User: A glutamate on a helix of my target, a hemerythrin-like domain-containing protein from Pseudomonadota, has two nanobody loops gathered around it.

The target is: MTLLEWKDEYLLGMNELDFEHRDLFDCVNEIYEQCSHKADFETVAVCLGRLHARLAAHFALEENTMREMKNPHYAGHKAEHDRFLDEVTGIVADFKEDFTYEDVDNFAHLVQAWIVGHITTYDRQLVEHGH

The starting nanobody is: QVQLVESGGGSVQAGGSLRLSCAASGKTDSLKSYGWFRQAPGKEREGVAALLLASRFAYYADSVKGRFTVSLDNAKNTVYLQMNSLKPEDTALYYCAATVKYTVRFLPPENYDYWGQGTQVTVSA

Predicted complex (target, then binder):
């Protein structure tokens, strides 16, 4: 179990997006903490739902920002968001039947890795074209 | 319908490396995950490595962590299993599998929608 450490290298220089990226890190870390404390299913489910909602809202902000800027990477960026959100939705829905803390921990690692990779590749494209 | 074709199996001495390939063809748009499984004589088929396609998240059986790496060439619809530091215990028939289900764990084999024919890996002492 390893808490996700925020690093300054993740900053894009866009205040609202950077705040939301940090907020997503906090959501993932809450899931790790609840798993380490063996929280009941209802508590873990609330954390998963919060993460899901925050991801969806964050994606909407990025997409709107790109649309307003007429960013040429909008379609590709949105496609990445849609695919990942679909994956997240499917995984979370599947936990209802045979939830284990190991499965939730694996999911948290999945989201952590995706967020870091997404910031360093796709979200960088947003900043580069915004200058 | 999806077809999976493995290649790259063979014989190698302990400590050696092999790279397995699994080429996917057909209507692959619905696939969500690839998995590598193996079956030694007299044993049940077990998960080795898996990859979720949207996130590119990979996970591994404890027995192969740090030695095996799964990857995907999306342009070729081909998933790879790089096997390093091979041990005699890794000797098995290795299968590529794919599913339309999202999972962060190895599902029972019957839950995978498509299977390859298997490729033999033999590691001598």
């Amino acid at each position: 179990m390893t808490l996700l450490e925020w690093k300054d290298e993740y900053l894009l220089g866009m205040n609202e997006l950077d705040f939301e990226h940090r907020d997503l890190f906090d959501c993932v870390n809450e899931i790790y903490e609840q798993c380490s404390h063996k929280a009941d299913f209802e508590t873990v489910a609330v954390c998963l739902g919060r993460l899901h909602a925050r991801l969806a809202a964050h994606f909407a902000l990025e997409e709107n920002t790109m649309r307003e800027m007429k960013n040429p990477h909008y379609a590709g960026h949105k496609a990445e968001h849609d695919r990942f959100l679909d994956e997240v939705t499917g995984i979370v829905a599947d936990f209802k039947e045979d939830f284990t803390y190991e499965d939730v921990d694996n999911f948290a690692h999945l989201v952590q890795a995706w967020i870091v990779g997404h910031i360093t590749t796709y979200d960088r494209q947003l900043v580069e074209h915004g200058h | 319908q999806v077809q999976l074709v493995e290649s790259g199996g063979g014989s190698v001495q302990a400590g050696g490396s092999l790279r397995l390939s699994c080429a996917a063809s057909g209507k692959t748009d619905s696939l969500k995950s690839y998995g590598w499984f193996r079956q030694a004589p007299g044993k049940e088929r077990e998960g080795v490595a898996a990859l979720l396609l949207a996130s590119r998240f990979a996970y591994y059986a404890d027995s192969v962590k740090g030695r095996f790496t799964v990857s995907l060439d999306n342009a070729k619809n081909t998933v790879y299993l790089q096997m390093n530091s091979l041990k005699p215990e890794d000797t098995a028939l290795y299968y590529c599998a794919a599913t339309v289900k999202y999972t962060v764990r190895f599902l029972p084999p019957e839950n995978y929608d498509y299977w390859g024919q298997g490729t033999q890996v033999t590691v001598s002492a």

How do they meet?

Expert: That glutamate is E87, numbering sequentially along each chain without an antibody scheme. Every structure and change in binding here is a computed prediction, unconfirmed by measurement.

In the binder's CDR2, L52, A54 and S55 surround E87, while F57 rests on target H109 and L110. In CDR3, Y102 lies across target D86, E87 and G90, V104 meets a hydrophobic patch around target I91 and F95, and R105 forms salt bridges with target D98 and D103. In CDR1, K32 pairs with target D86.

User: What does the binder mutation S55Y do?

Expert: Predicted affinity falls sharply. The serine sits against target F84 and L110 and hydrogen-bonds to E87, partly through backbone. The mutant cannot be placed reliably, which suggests there is no room for a ring.

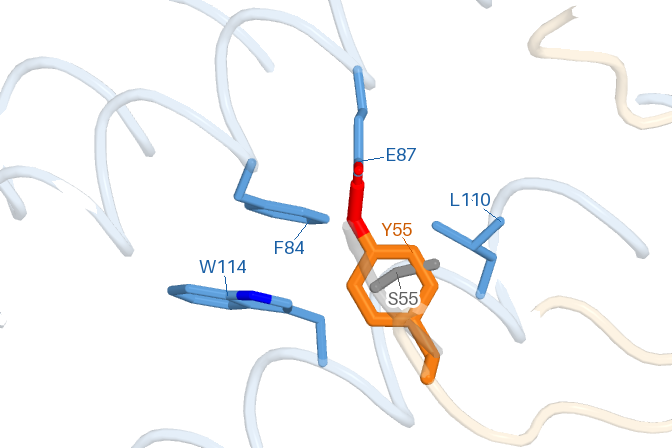
S55Y beside target F84, E87, L110 and W114, with the old side chain gray, the new one orange and target residues blue. Here and below, any dashes link polar atoms that lie close in one sampled model; the text follows the consensus of the predictions, so the two can differ.

User: And S55M?

Expert: This too is expected to be a much weaker binder, with no dependable pose. Methionine is flexible, but it is longer than serine and lacks the hydroxyl, so both size and hydrogen bonding may matter.

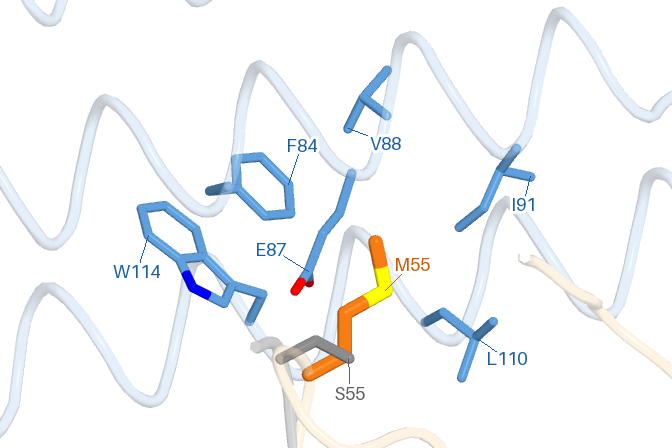
S55M among target F84, E87, I91, L110 and W114.

User: What about L52K in CDR2?

Expert: Predicted affinity rises, and this becomes the parent sequence, the basis for further mutations and comparisons. Leucine lies against target E87, whereas lysine leans on L110, presumably with its hydrocarbon stem. Binder F57 gains target A113, and binder R56 pairs with target E80, though close to the like-charged R83. Binder K32 loses its salt bridge, and V104 its backbone hydrogen bond to target N106, so the gain is hard to assign to any one contact.

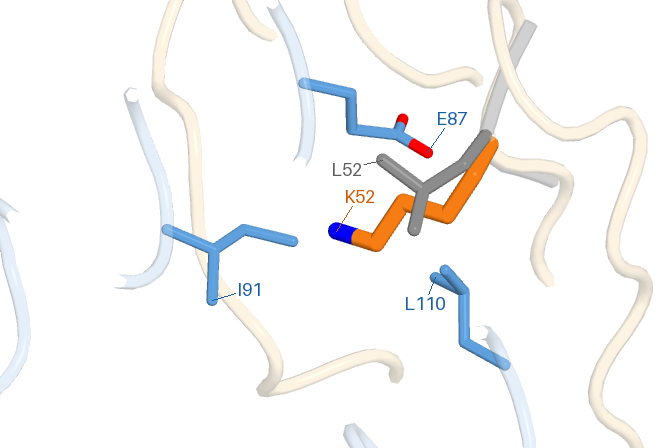
L52K with target E87, I91 and L110.

User: How does F57Y fare?

Expert: It is expected to be a stronger binder and is carried forward. The ring still covers target H109, L110 and A113, while binder R56 loses its salt bridge. The added hydroxyl has no evident partner, so the contacts leave the gain unexplained.

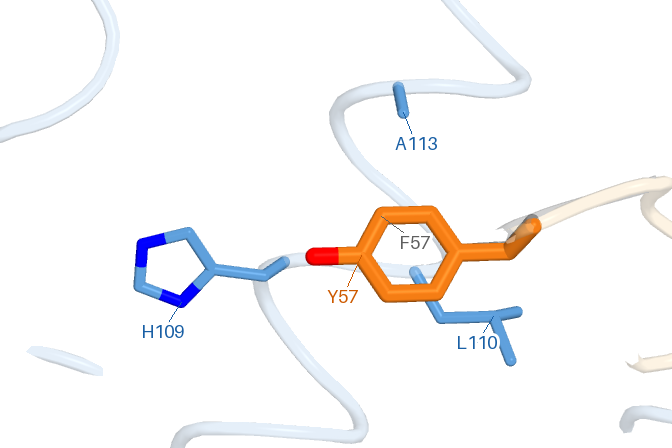
F57Y with target H109, L110 and A113.

User: What happens with R105Y in CDR3?

Expert: Predicted affinity drops steeply. Arginine lies against target D103 and forms a salt bridge with it. Neutral tyrosine cannot supply that pairing, which may be why the mutant has no convincing placement.

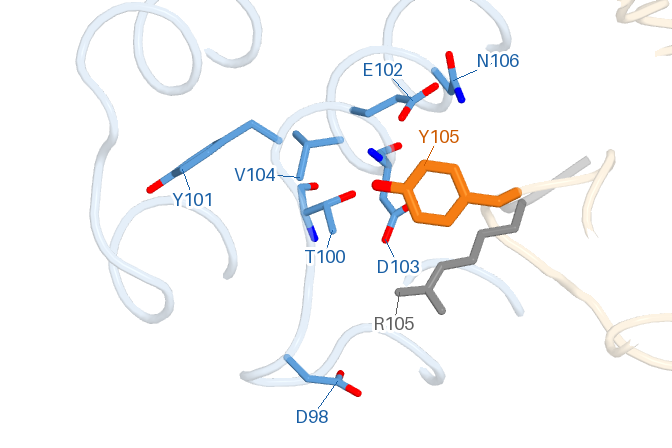
R105Y laid onto the earlier design's pose, near target D98, E102, D103 and N106.

User: And Y57Q?

Expert: A far weaker binder is expected, and its pose is uncertain. Glutamine is polar like the tyrosine hydroxyl, but probably cannot replace the broad ring face against target H109, L110 and A113.

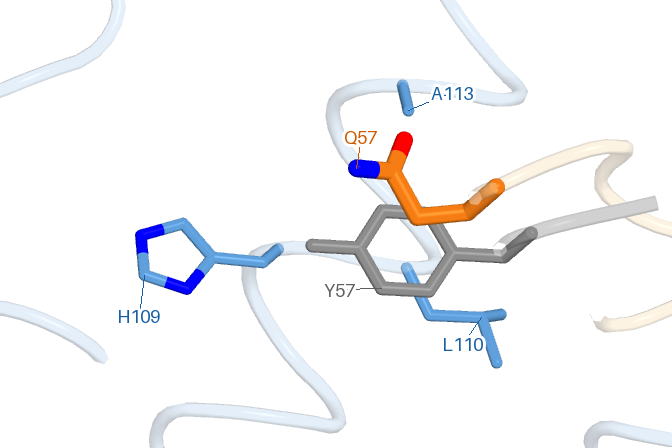
Y57Q with target H109, L110 and A113.

User: What about T103I in CDR3?

Expert: Predicted affinity falls a long way. Threonine grazes target I91 and D94, and isoleucine only I91. Binder K32 and K52 gain salt bridges to target D86 and E87 respectively, and binder V104 regains its backbone bond, but S55 loses a hydrogen bond to target E87. That loss may outweigh the additions.

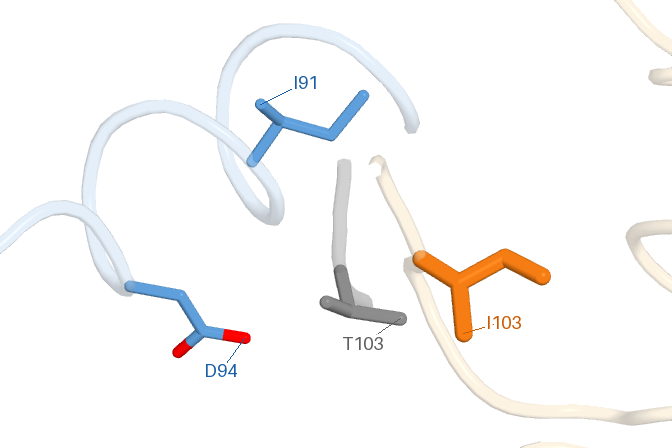
T103I beside target I91 and D94.

User: Suppose K52L comes with N111K in CDR3?

Expert: Predicted affinity falls. Position 52 moves from target L110 to E87, and position 111 has no lasting contact either way. Binder A54 gains a backbone hydrogen bond to E87, but Y57 loses target A113, and binder F106 loses target N106. Neither mutation can be blamed alone.

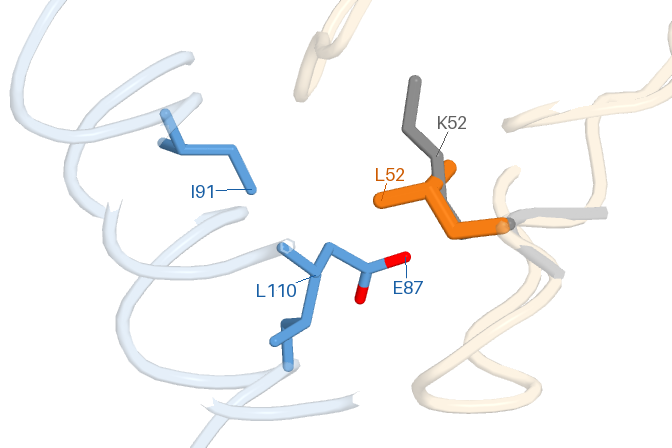
K52L with target E87, I91 and L110.

User: And L53T in CDR2 with F106Y in CDR3?

Expert: This mutant is expected to bind much more weakly. Position 53 gives up a light touch on target E87, while the ring at 106 leaves target N106 and only brushes E87 and I91. Packing seems looser, but the two effects cannot be separated here.

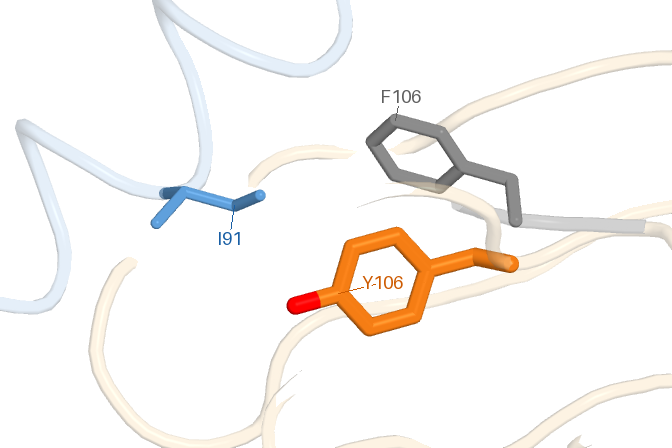
F106Y near target I91, with the old binder laid onto the new pose.

User: What about Y57F together with R105K?

Expert: There is a large fall in predicted affinity. The ring at 57 keeps target L110 but trades H109 and A113 for I91, F95 and F107. Lysine at 105 lacks arginine's salt bridge to target D103 and only skims D94 and D98, while binder K52 comes to rest on target E87. Both substitutions are chemically conservative, yet together they appear to shift the binder across the site, and neither can be singled out.

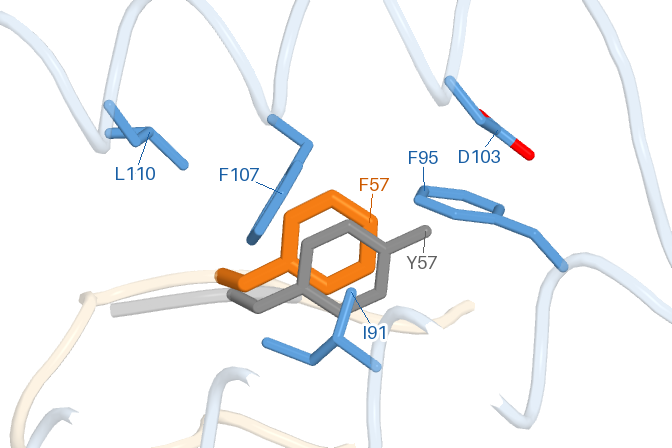
Y57F among target I91, F95, D103, F107 and L110, with the old binder laid onto the new pose.

User: What does L53Y do?

Expert: It lowers predicted affinity. Tyrosine rests against target R83, whereas leucine only skims E87. The new contact brings no net benefit, and the reason is unclear.

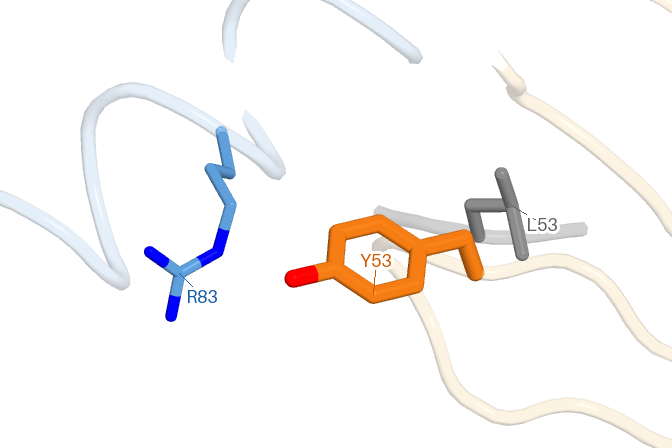
L53Y beside target R83.

User: Suppose K52L comes with F106Y?

Expert: Predicted affinity rises, and the parent sequence now carries both mutations alongside Y57. Lysine at 52 meets only target L110, whereas leucine here spans E87 and L110, a reasonable fit for a branched hydrophobic side chain. The ring at 106 leaves target N106 without finding a lasting partner, and binder S55 loses its contact with target L110.

Each mutation also appears in a pair with lower predicted affinity, so a result for a pair says little about either member. The broader packing at 52 may help, but the credit belongs to the combination.

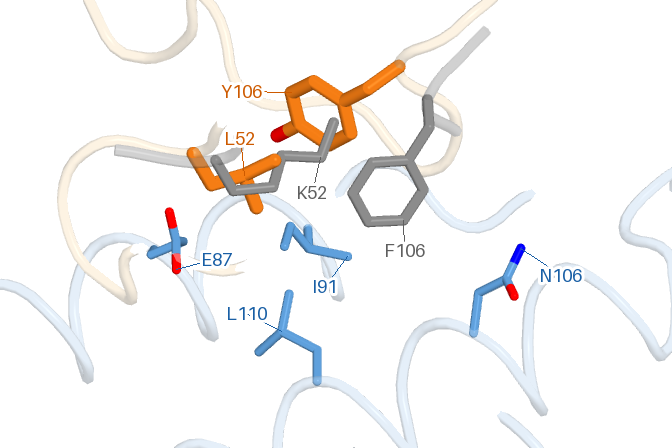
K52L and F106Y with target E87, I91, N106 and L110.

User: How does L53T fare by itself?

Expert: It is expected to be a weaker binder than the new parent sequence. Leucine's faint contact with target E87 disappears. Since both a smaller and a larger replacement lower predicted affinity, leucine may help shape CDR2 in a way its target contacts do not reveal.

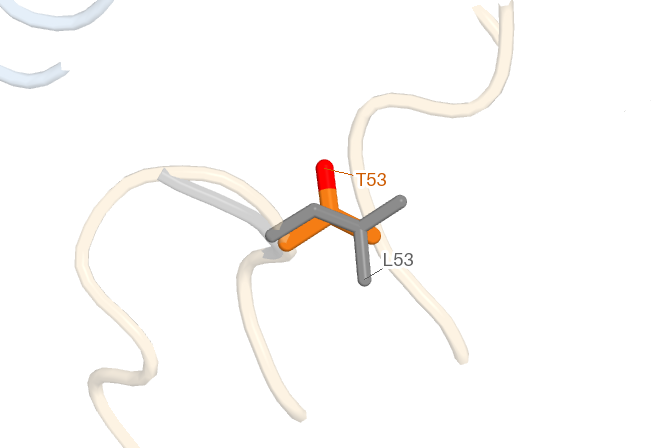
L53T, with no target residue close enough to be drawn.

User: And Y59D in CDR2?

Expert: Predicted affinity falls sharply. Tyrosine only brushes target N106, and aspartate has no persistent contact. So small a loss hardly explains the result. The ring may support the loop, or a negative charge may be unwelcome near this acidic target surface.

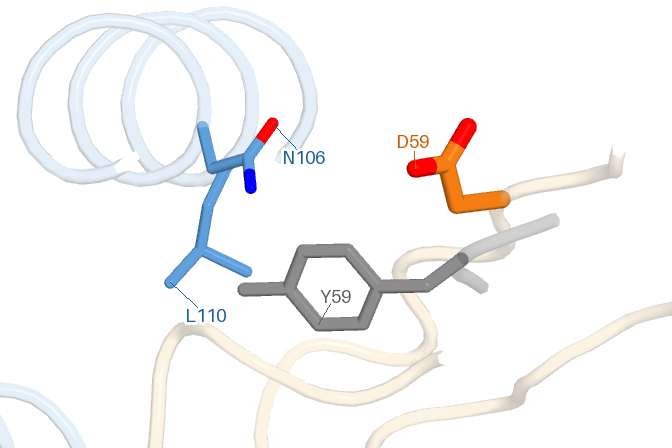
Y59D near target N106 and L110.

User: What about its neighbour, A58T?

Expert: Predicted affinity is essentially unchanged, and the parent sequence keeps alanine. Neither side chain has a regular partner on the target, which may be why a slightly larger, polar residue is tolerated.

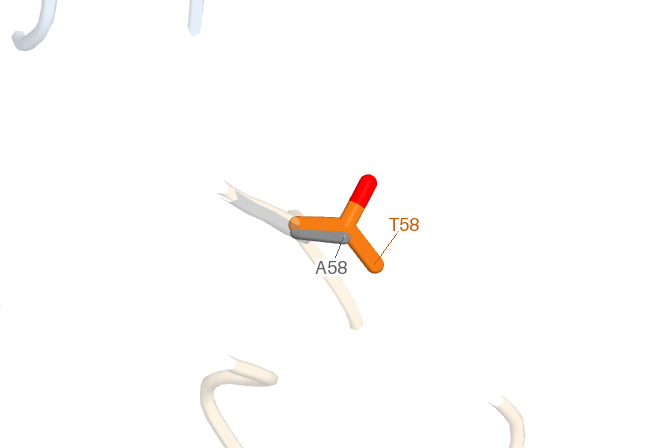
A58T, with no target residue near enough to show.

User: What does V100A do in CDR3?

Expert: The mutant is expected to bind about as well, and it is not carried forward. Neither valine nor alanine engages the target consistently, so trimming this side chain seems to cost the interface little.

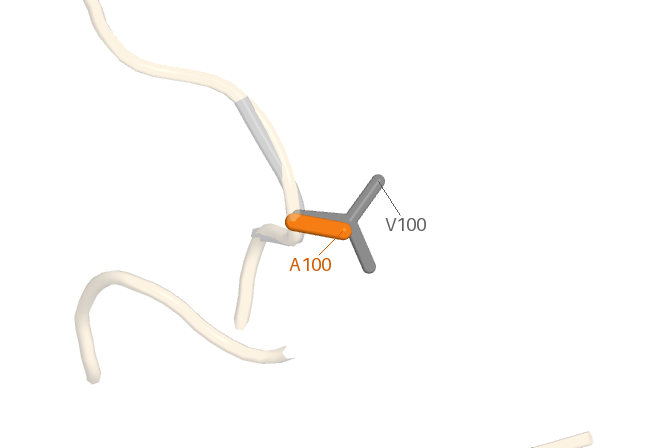
V100A, with no target residue within drawing range.

User: And Y106I?

Expert: A weaker binder is expected. Neither residue holds a contact with the target, but binder R105 no longer lies snugly against target D103, even as binder A54 gains a backbone hydrogen bond to target E87. An aromatic ring at 106 may help position the neighbouring arginine.

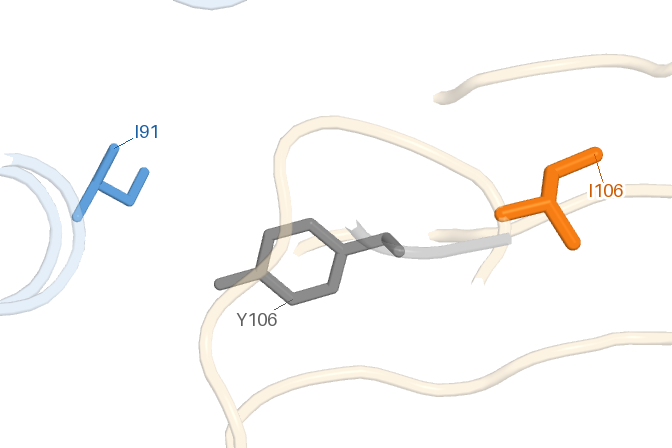
Y106I near target I91.

User: What happens with P109A in CDR3?

Expert: Predicted affinity holds roughly level, and proline stays. The position has no lasting target contact before or after, and the loop apparently tolerates losing proline's backbone restraint.

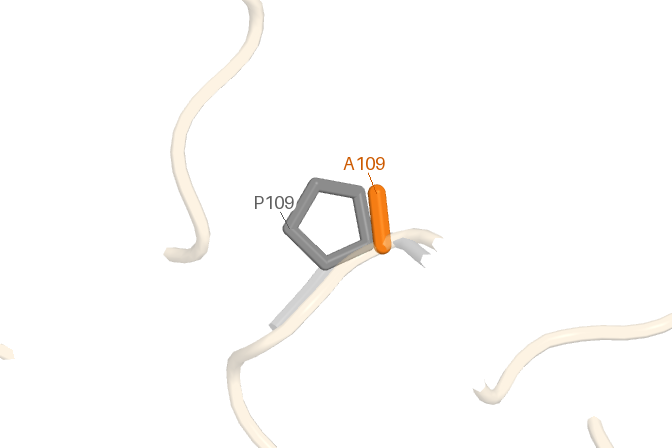
P109A, with no target residue close enough to appear.

User: Which design comes out best overall?

Expert: It is the parent sequence established by K52L with F106Y: QVQLVESGGGSVQAGGSLRLSCAASGKTDSLKSYGWFRQAPGKEREGVAALLLASRYAYYADSVKGRFTVSLDNAKNTVYLQMNSLKPEDTALYYCAATVKYTVRYLPPENYDYWGQGTQVTVSA

Because position 52 returns to leucine, it differs from the start only by F57Y and F106Y. It is expected to be a much stronger binder than the starting nanobody, and its interface is modelled with confidence.

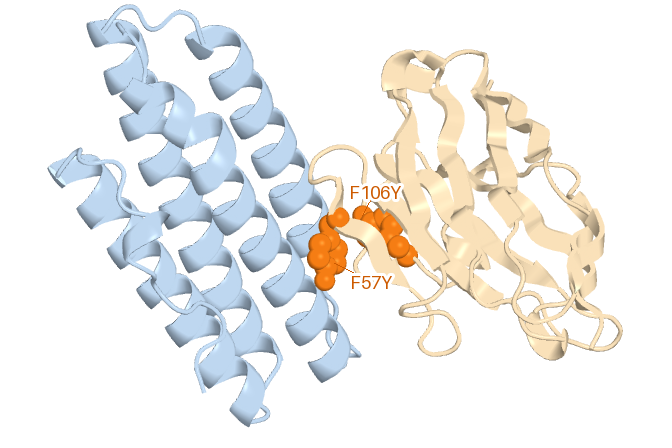
The whole final complex, with the target pale blue, the binder pale orange and the side chains changed by F57Y and F106Y as orange spheres.

User: So what does this target want from a binder?

Expert: The predictions favor a CDR2 fitted closely around target E87. Binder S55 supplies a small hydrogen-bonding side chain, A54 sits against target R83 and E87, and L52 spans target E87 and L110, though lysine also serves at 52. Position 57 does best with an aromatic ring, preferably tyrosine, over target H109, L110 and A113.

In CDR3, they favor arginine at 105, paired with target D103. Binder Y102 covers target D86, E87 and G90, and binder V104 meets target I91, F95 and D103, although no mutant tests either position. Binder L53, Y59, T103 and Y106 are worth keeping despite little or no direct contact, whereas positions 58, 100 and 109 tolerate the modest changes tried.

The predictions disfavor bulk at 55, losing the ring at 57 or 106, removing the charge at 105, aspartate at 59 and isoleucine at 103. Extra salt bridges elsewhere do not guarantee higher predicted affinity, so preserving the hydrogen bonds to target E87 looks the safer priority.